Antibody Fv variants against a Desulfobulbaceae AP2 domain-containing protein

A helical phenylalanine, within reach of both antibody chains, marked the binding site on this AP2 domain-containing protein from Desulfobulbaceae. The site ran across helices rich in methionine and tyrosine to a strand and a short loop. However plausible they seem, all structures and binding effects described here were computed, not measured.

Target sequence: MTKKRNYIGVSQDENGSWKFTVRKANGKMKIGTGYSTAKVAALMRDEYILKHGLDEKSNFPVKRMAKMRNDAYEQMFGSLK

Starting Fv: VH: QVQLVQSGAEVKKPGSSVKVSCKASGGSISLDRFSWVRQAPGQGLEWMGWIIPYIRATNYAQKFQGRVIITADESSNTAYMELNSLKSEDTAVYYCAKSTTEELRSFLGDEGPRTEIWGQGTMVTVSS VL: DIVLTQTPLSLPVSLGDQASISCRSSQSLVDSKGNTYFHWYLQKPGQSPKLLIYKVSNRASGVPDRFSGSGSGTDFTLKISRVEAEDLGVYFCSQLYNQETITFGAGTKLELK

Computed backbone of the complex, before any changes:
Amino acid sequence: MTKKRNYIGVSQDENGSWKFTVRKANGKMKIGTGYSTAKVAALMRDEYILKHGLDEKSNFPVKRMAKMRNDAYEQMFGSLK
Amino acid sequence: QVQLVQSGAEVKKPGSSVKVSCKASGGSISLDRFSWVRQAPGQGLEWMGWIIPYIRATNYAQKFQGRVIITADESSNTAYMELNSLKSEDTAVYYCAKSTTEELRSFLGDEGPRTEIWGQGTMVTVSS
Amino acid sequence: DIVLTQTPLSLPVSLGDQASISCRSSQSLVDSKGNTYFHWYLQKPGQSPKLLIYKVSNRASGVPDRFSGSGSGTDFTLKISRVEAEDLGVYFCSQLYNQETITFGAGTKLELK
């Protein structure tokens, strides 16, 4: 099992909460806060990049992000009929 | 400290539409559930729908299906509720509420206490 | 769909009394994963609702331990061991079965005699 410790654009606040930063198309920074782990902050940063078509280096492959999102949906709702 | 600030009161005519905003003052909104709940004068709470932005999921109460549209703009940390074809019985205070999605966050490995906060409410009056 | 029936609709009390509020669901609220997404809210006069108890028995942050929730399946109870003035208001039960839809009970007004 492999853990990634140093994610692009991710840092920890003094209270132990994780945040991400990413440069928007207009040059200003988007900051997302309130995450309990570095990995989730990195995932949310990459989702923001993908959703807004930003020219920023991501932490995860797009296919992995799509799979994670779909798996999360299935975890919440399952195959309800 | 996170808070939800809703747009101001509105007076509308029957047949028109209203769009209420709900801005979160801190944190990302992508992993949370935003619910819209209304309360007619002197009445109880009535759920209208919710959105979970990360998984791109919405659900609406059957009563409002086809009349309500709930959206989120993650860049501005704002959720929206639009109610169309207004009637006098739509006169109510409209609340947004942001709650922790425990199963989603646990699946992603993002542990933390369950929280839920409500906006201050937006009075919408529909009169001819 | 799922109907929540609260009793009583009005509960007059004296400060220091124990109070008990019941909520019955039209179907079991135990979902396919064994979770029971049943909650209690308090709405004080002129205020927004606030989460009091989540998932049957868990107190939300800042909620005093005089509040306790219990129940299973279809029958749920909120108890206040010693009513204080700040506890007055309307209590609503709520469900989010299978993470899909939300319904509320009609409310129970806790008020002074």

Binder residues are marked HC (heavy chain) or LC (light chain), and unmarked residues belong to the target. Numbering is sequential along each chain. Each variant was made from the incumbent, the best design up to that point, and compared with it.

HC L108W enlarged a CDR-H3 leucine that rested against the target's Met68. The edit was predicted to be very harmful. The model could no longer place the Fv reliably, perhaps because an indole needed more room than this helical surface offered.

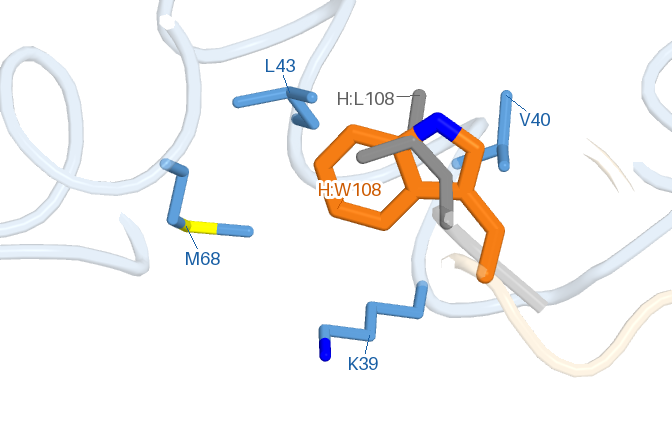
HC L108W, with the old side chain in gray, the new one in orange and the target's Lys39, Val40, Leu43 and Met68 in blue. These views use one predicted model apiece and draw its polar contacts as dashes; the text goes by what most predictions agree on, which may be fewer bonds.

In CDR-L3, LC Q99L replaced a glutamine lying against Met76 and Phe77. This variant was less likely to bind, by the model. The Fv adopted a different pose, with the leucine on Met44, suggesting that the polar glutamine had favored the original arrangement despite its hydrophobic neighbors.

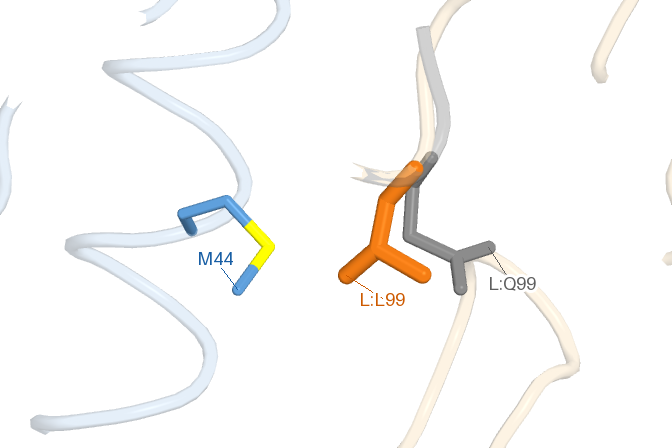
LC Q99L near the target's Met44, with the old binder overlaid on the variant's pose.

HC G27N added a side chain to a CDR-H1 glycine whose backbone hydrogen-bonded to Thr33, on a target strand. Predicted binding hardly moved, and the incumbent stayed. The asparagine leaned on Thr33 and hydrogen-bonded to it, apparently an even exchange.

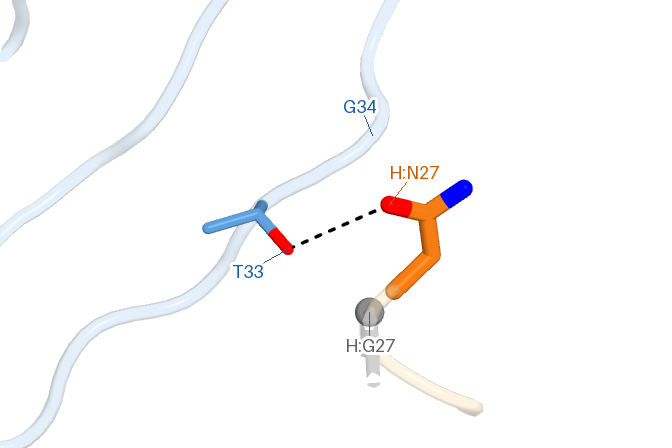
HC G27N beside the target's Thr33 and Gly34.

HC R56P removed a CDR-H2 arginine that lay against Arg69, close to its like charge. The edit was predicted to be harmless but was not kept. Proline made no lasting contact. HC Ile52 reached Met76 and the HC Pro53 backbone bonded to Lys51, while other residues lost packing on Tyr73, Met76 and Phe77, which may have offset any relief from repulsion.

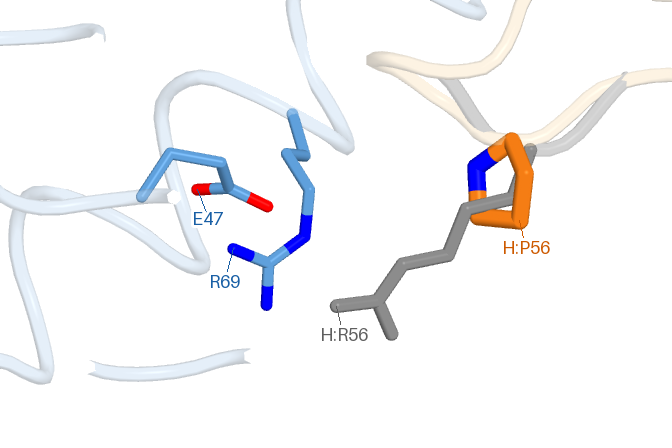
HC R56P with the target's Glu47 and Arg69.

HC E111G stripped the side chain from a CDR-H3 glutamate whose backbone hydrogen-bonded to Ser36 in the target loop. The modelled interface was about as good as before, and the incumbent remained. Glycine only grazed Ser36, and LC Gln99 left Phe77. HC Asp110 may have compensated by settling against Ser36 and bonding to the Thr37 backbone.

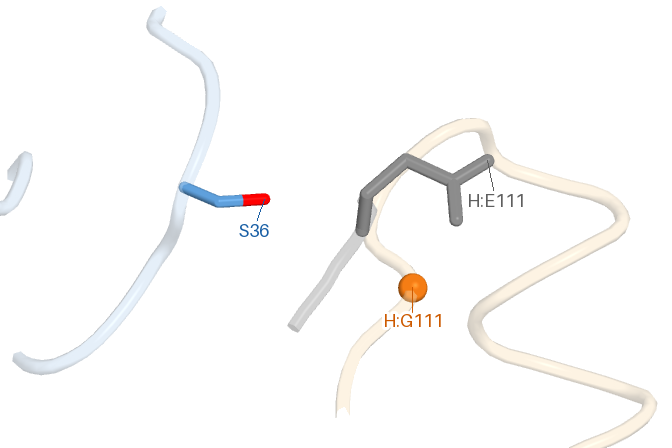
HC E111G next to the target's Ser36.

HC E111N turned the same glutamate at Ser36 into a shorter, neutral residue. It brought no predicted gain or loss and was set aside. The backbone hydrogen bond survived, and the two results together suggested that the charge here mattered little.

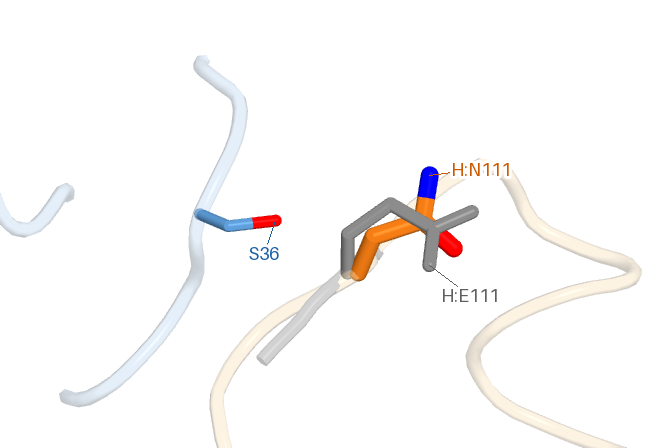
HC E111N next to the target's Ser36.

LC N98H changed a CDR-L3 asparagine that only brushed Met76, Phe77 and Leu80. By the model, the variant was about as likely to bind as the incumbent, which was retained. Histidine rested on Leu80, a contact probably too peripheral to matter.

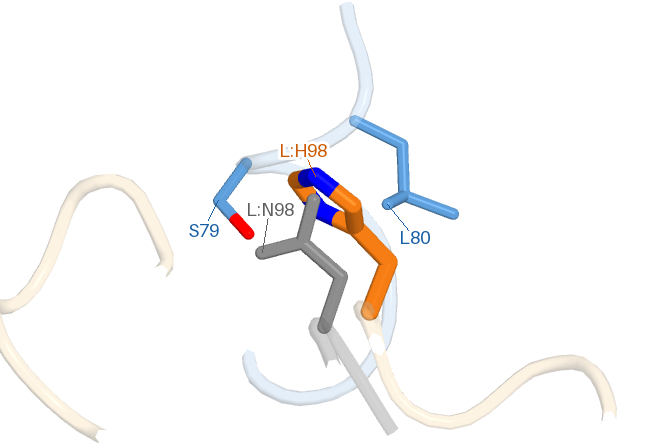
LC N98H with the target's Ser79 and Leu80.

HC S28D put an acid in place of a CDR-H1 serine that hydrogen-bonded to Tyr35. The edit was predicted to boost binding, and this variant became the incumbent. Aspartate kept the hydrogen bond and also packed against Tyr35, while framework HC Glu74 gained contact with Tyr48. A carboxylate is a good acceptor for a tyrosine hydroxyl, which, with the closer fit, may explain the gain.

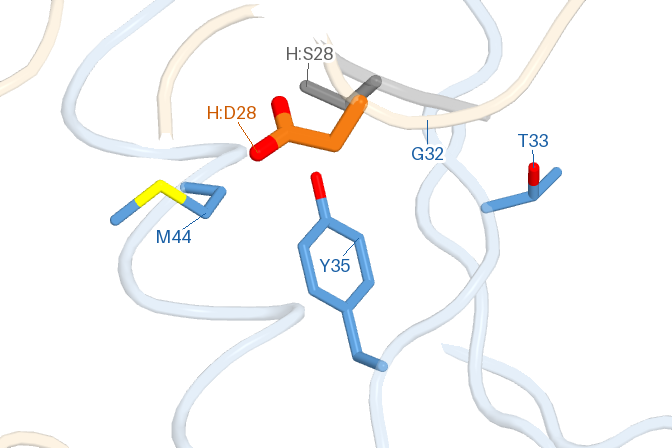
HC S28D among the target's Gly32, Thr33, Tyr35 and Met44.

HC Y54D substituted an acid for a CDR-H2 tyrosine that lay across Met44, Glu47 and Arg69 and hydrogen-bonded to the Arg69 backbone. A large predicted loss followed, with no dependable pose. Aspartate presumably could not span the helices as the ring had, and would have brought negative charge near Glu47.

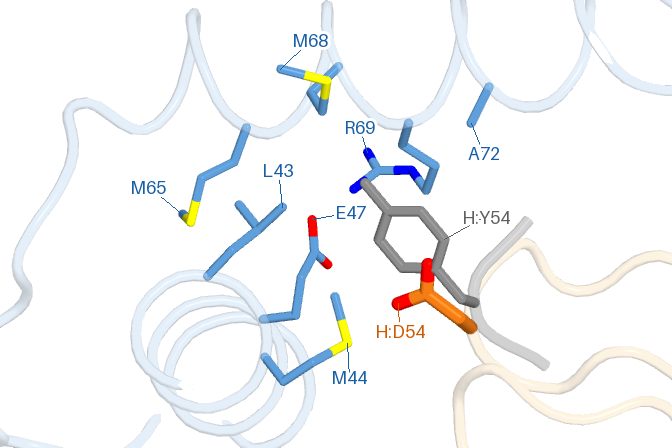
HC Y54D overlaid on the earlier pose, with target residues including Met44, Glu47 and Arg69.

Also in CDR-H2, HC A57D replaced an alanine that sat against Tyr73. The model made this variant far less likely to bind and found no convincing placement for it. The likely cause was the cost of fitting a larger, charged group against an aromatic surface, away from water.

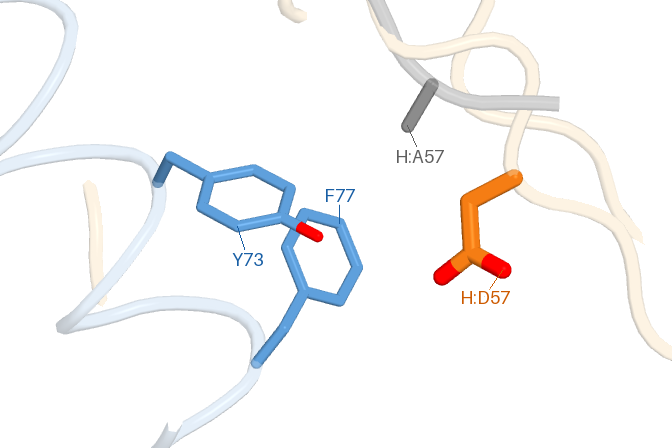
HC A57D with the target's Tyr73 and Phe77.

HC G27S gave a small polar side chain to the CDR-H1 glycine whose backbone bonded to Thr33. The modelled interface improved, and the edit joined HC S28D in the incumbent. Serine itself only skimmed Thr33 and Gly34, but HC Asp28 gained a salt bridge to Lys30 and packing on Gly32, and HC Ala57 reached Phe77. The benefit therefore seemed indirect, perhaps a better-seated loop. Asparagine had made no difference here, but it was tried before HC Asp28 was present.

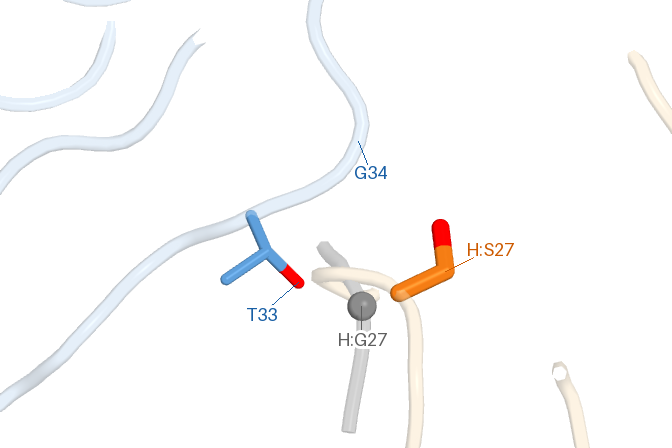
HC G27S beside the target's Thr33 and Gly34.

LC Q99M exchanged the glutamine on Met76 and Phe77 for a nonpolar residue of similar length. It was predicted to diminish binding. Methionine held only Phe77, and a salt bridge that HC Arg56 made with Glu47 in the incumbent disappeared. As with leucine, losing the amide may have disturbed how the Fv sat.

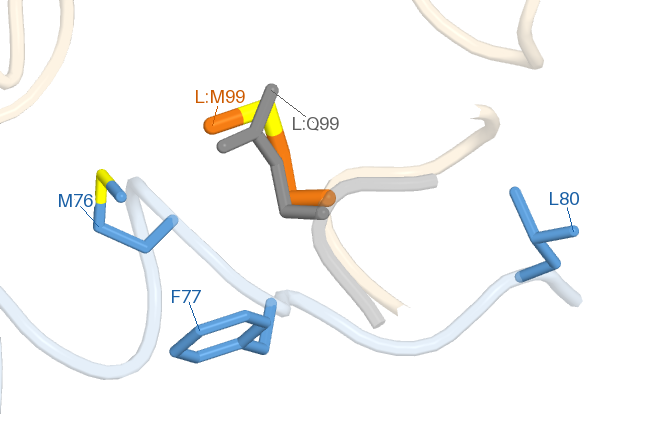
LC Q99M with the target's Met76, Phe77 and Leu80.

HC W50F shrank a CDR-H2 tryptophan that touched Phe77. The edit was predicted to be harmless, though it was not carried forward. Phenylalanine still met Phe77, and the HC Ser27 backbone bonded to Thr33. A smaller aromatic ring appeared to be enough.

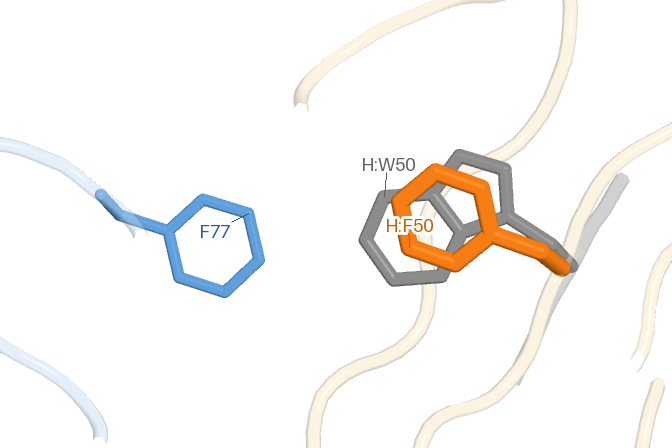
HC W50F beside the target's Phe77.

HC R105I placed a branched hydrophobic residue where a CDR-H3 arginine made only glancing contact with Gly34. The modelled interface deteriorated sharply. Isoleucine found no stable partner. HC Arg56 lost its salt bridge to Glu47, HC Ala57 left Phe77 and HC Glu74 stopped packing on Lys51, although new contacts formed with Thr33 and Met76. The arginine's own contact did not explain so large an effect.

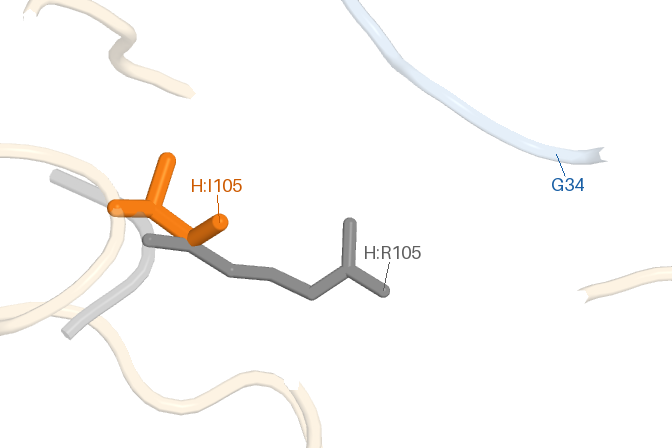
HC R105I near the target's Gly34.

HC I55T introduced a smaller, polar residue for the CDR-H2 isoleucine nestled among Ala72, Tyr73, Met76 and Phe77. Predicted binding fell steeply, and the pose became uncertain. Threonine probably left this hydrophobic patch underfilled and gave it an unsuitable hydroxyl.

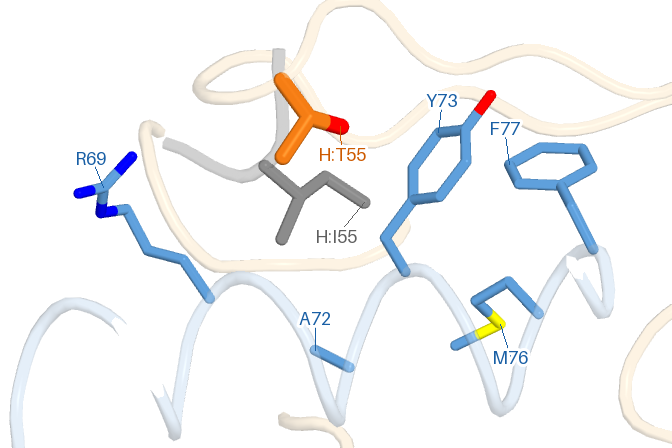
HC I55T among the target's Arg69, Ala72, Tyr73, Met76 and Phe77.

HC F107L took the ring from a CDR-H3 phenylalanine lying along Asp71, Ala72 and Gln75. The result was a predicted loss. Leucine touched the same residues and the HC Ser27 backbone bonded to Thr33, but HC Leu108 came away from Met68. The broad ring may have covered the helix better and helped position its neighbor.

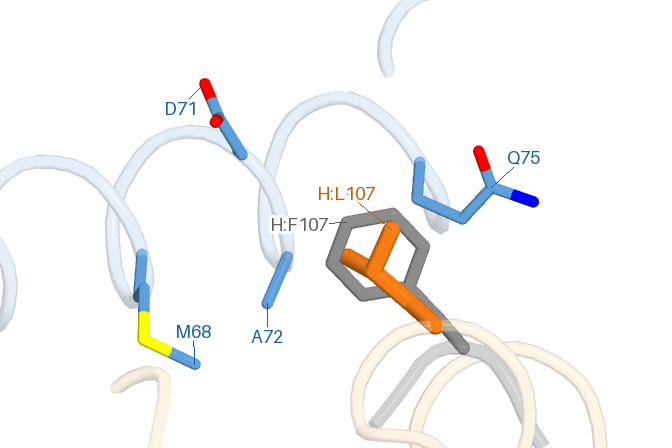
HC F107L with the target's Met68, Asp71, Ala72 and Gln75.

HC R105L put leucine in place of the arginine that brushed Gly34. This edit was predicted to be severely harmful. Leucine had no persistent target contact. HC Ile55 lost Met76, HC Ala57 lost Phe77 and the HC Arg56 salt bridge broke, despite gains by HC Ile52 at Met76 and HC Tyr54 at Arg69. Both replacements thus disturbed CDR-H2 contacts, hinting that the arginine supported the binder's shape or orientation.

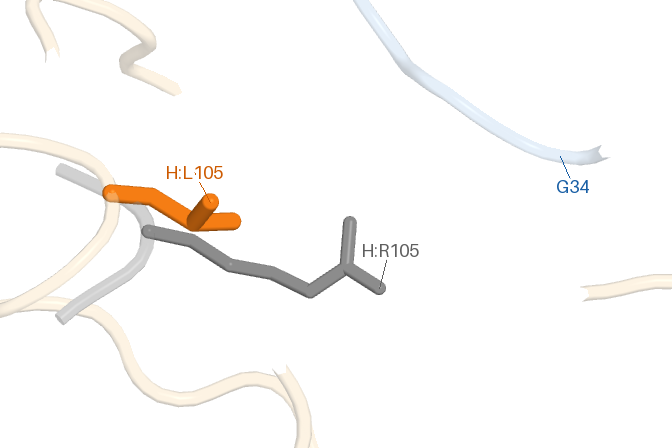
HC R105L near the target's Gly34.

The best design overall carried HC G27S/S28D. By the model, it was far more likely to bind than the starting Fv, and its interface was predicted with confidence.

Final Fv: VH: QVQLVQSGAEVKKPGSSVKVSCKASGSDISLDRFSWVRQAPGQGLEWMGWIIPYIRATNYAQKFQGRVIITADESSNTAYMELNSLKSEDTAVYYCAKSTTEELRSFLGDEGPRTEIWGQGTMVTVSS VL: DIVLTQTPLSLPVSLGDQASISCRSSQSLVDSKGNTYFHWYLQKPGQSPKLLIYKVSNRASGVPDRFSGSGSGTDFTLKISRVEAEDLGVYFCSQLYNQETITFGAGTKLELK

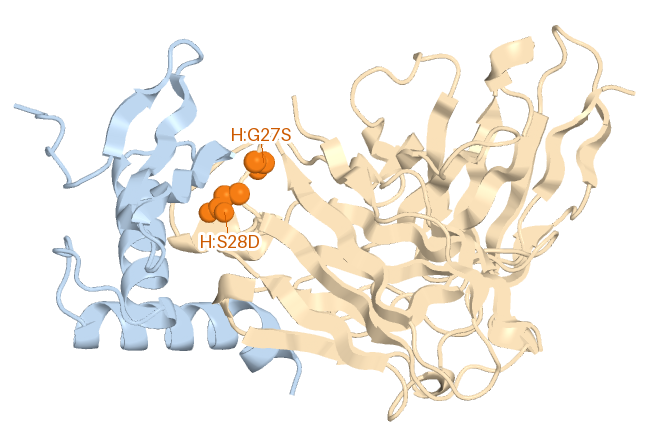
The final complex, with the target in pale blue, the binder in pale orange and the HC G27S/S28D side chains as orange spheres.

Taken together, the predictions favored closely fitted hydrophobic side chains on the target's helices. These were an aromatic HC Tyr54 across Met44, Glu47 and Arg69, a branched nonpolar HC Ile55 among Ala72, Tyr73, Met76 and Phe77, and a small, uncharged HC Ala57 against Tyr73. In CDR-H3 they preferred the ring of HC Phe107 and the moderate size of HC Leu108, while either tryptophan or phenylalanine served at HC position 50. At the target strand they favored polar chemistry, with HC Asp28 engaging Lys30 and Tyr35 and HC Ser27 beside it.

HC positions 56 and 111 and LC position 98 tolerated the edits tried, without predicted benefit. The predictions argued against acidic or small polar residues in the hydrophobic core of the CDR-H2 contact, tryptophan next to Met68, and nonpolar replacements for LC Gln99 or HC Arg105, even though that arginine scarcely met the target.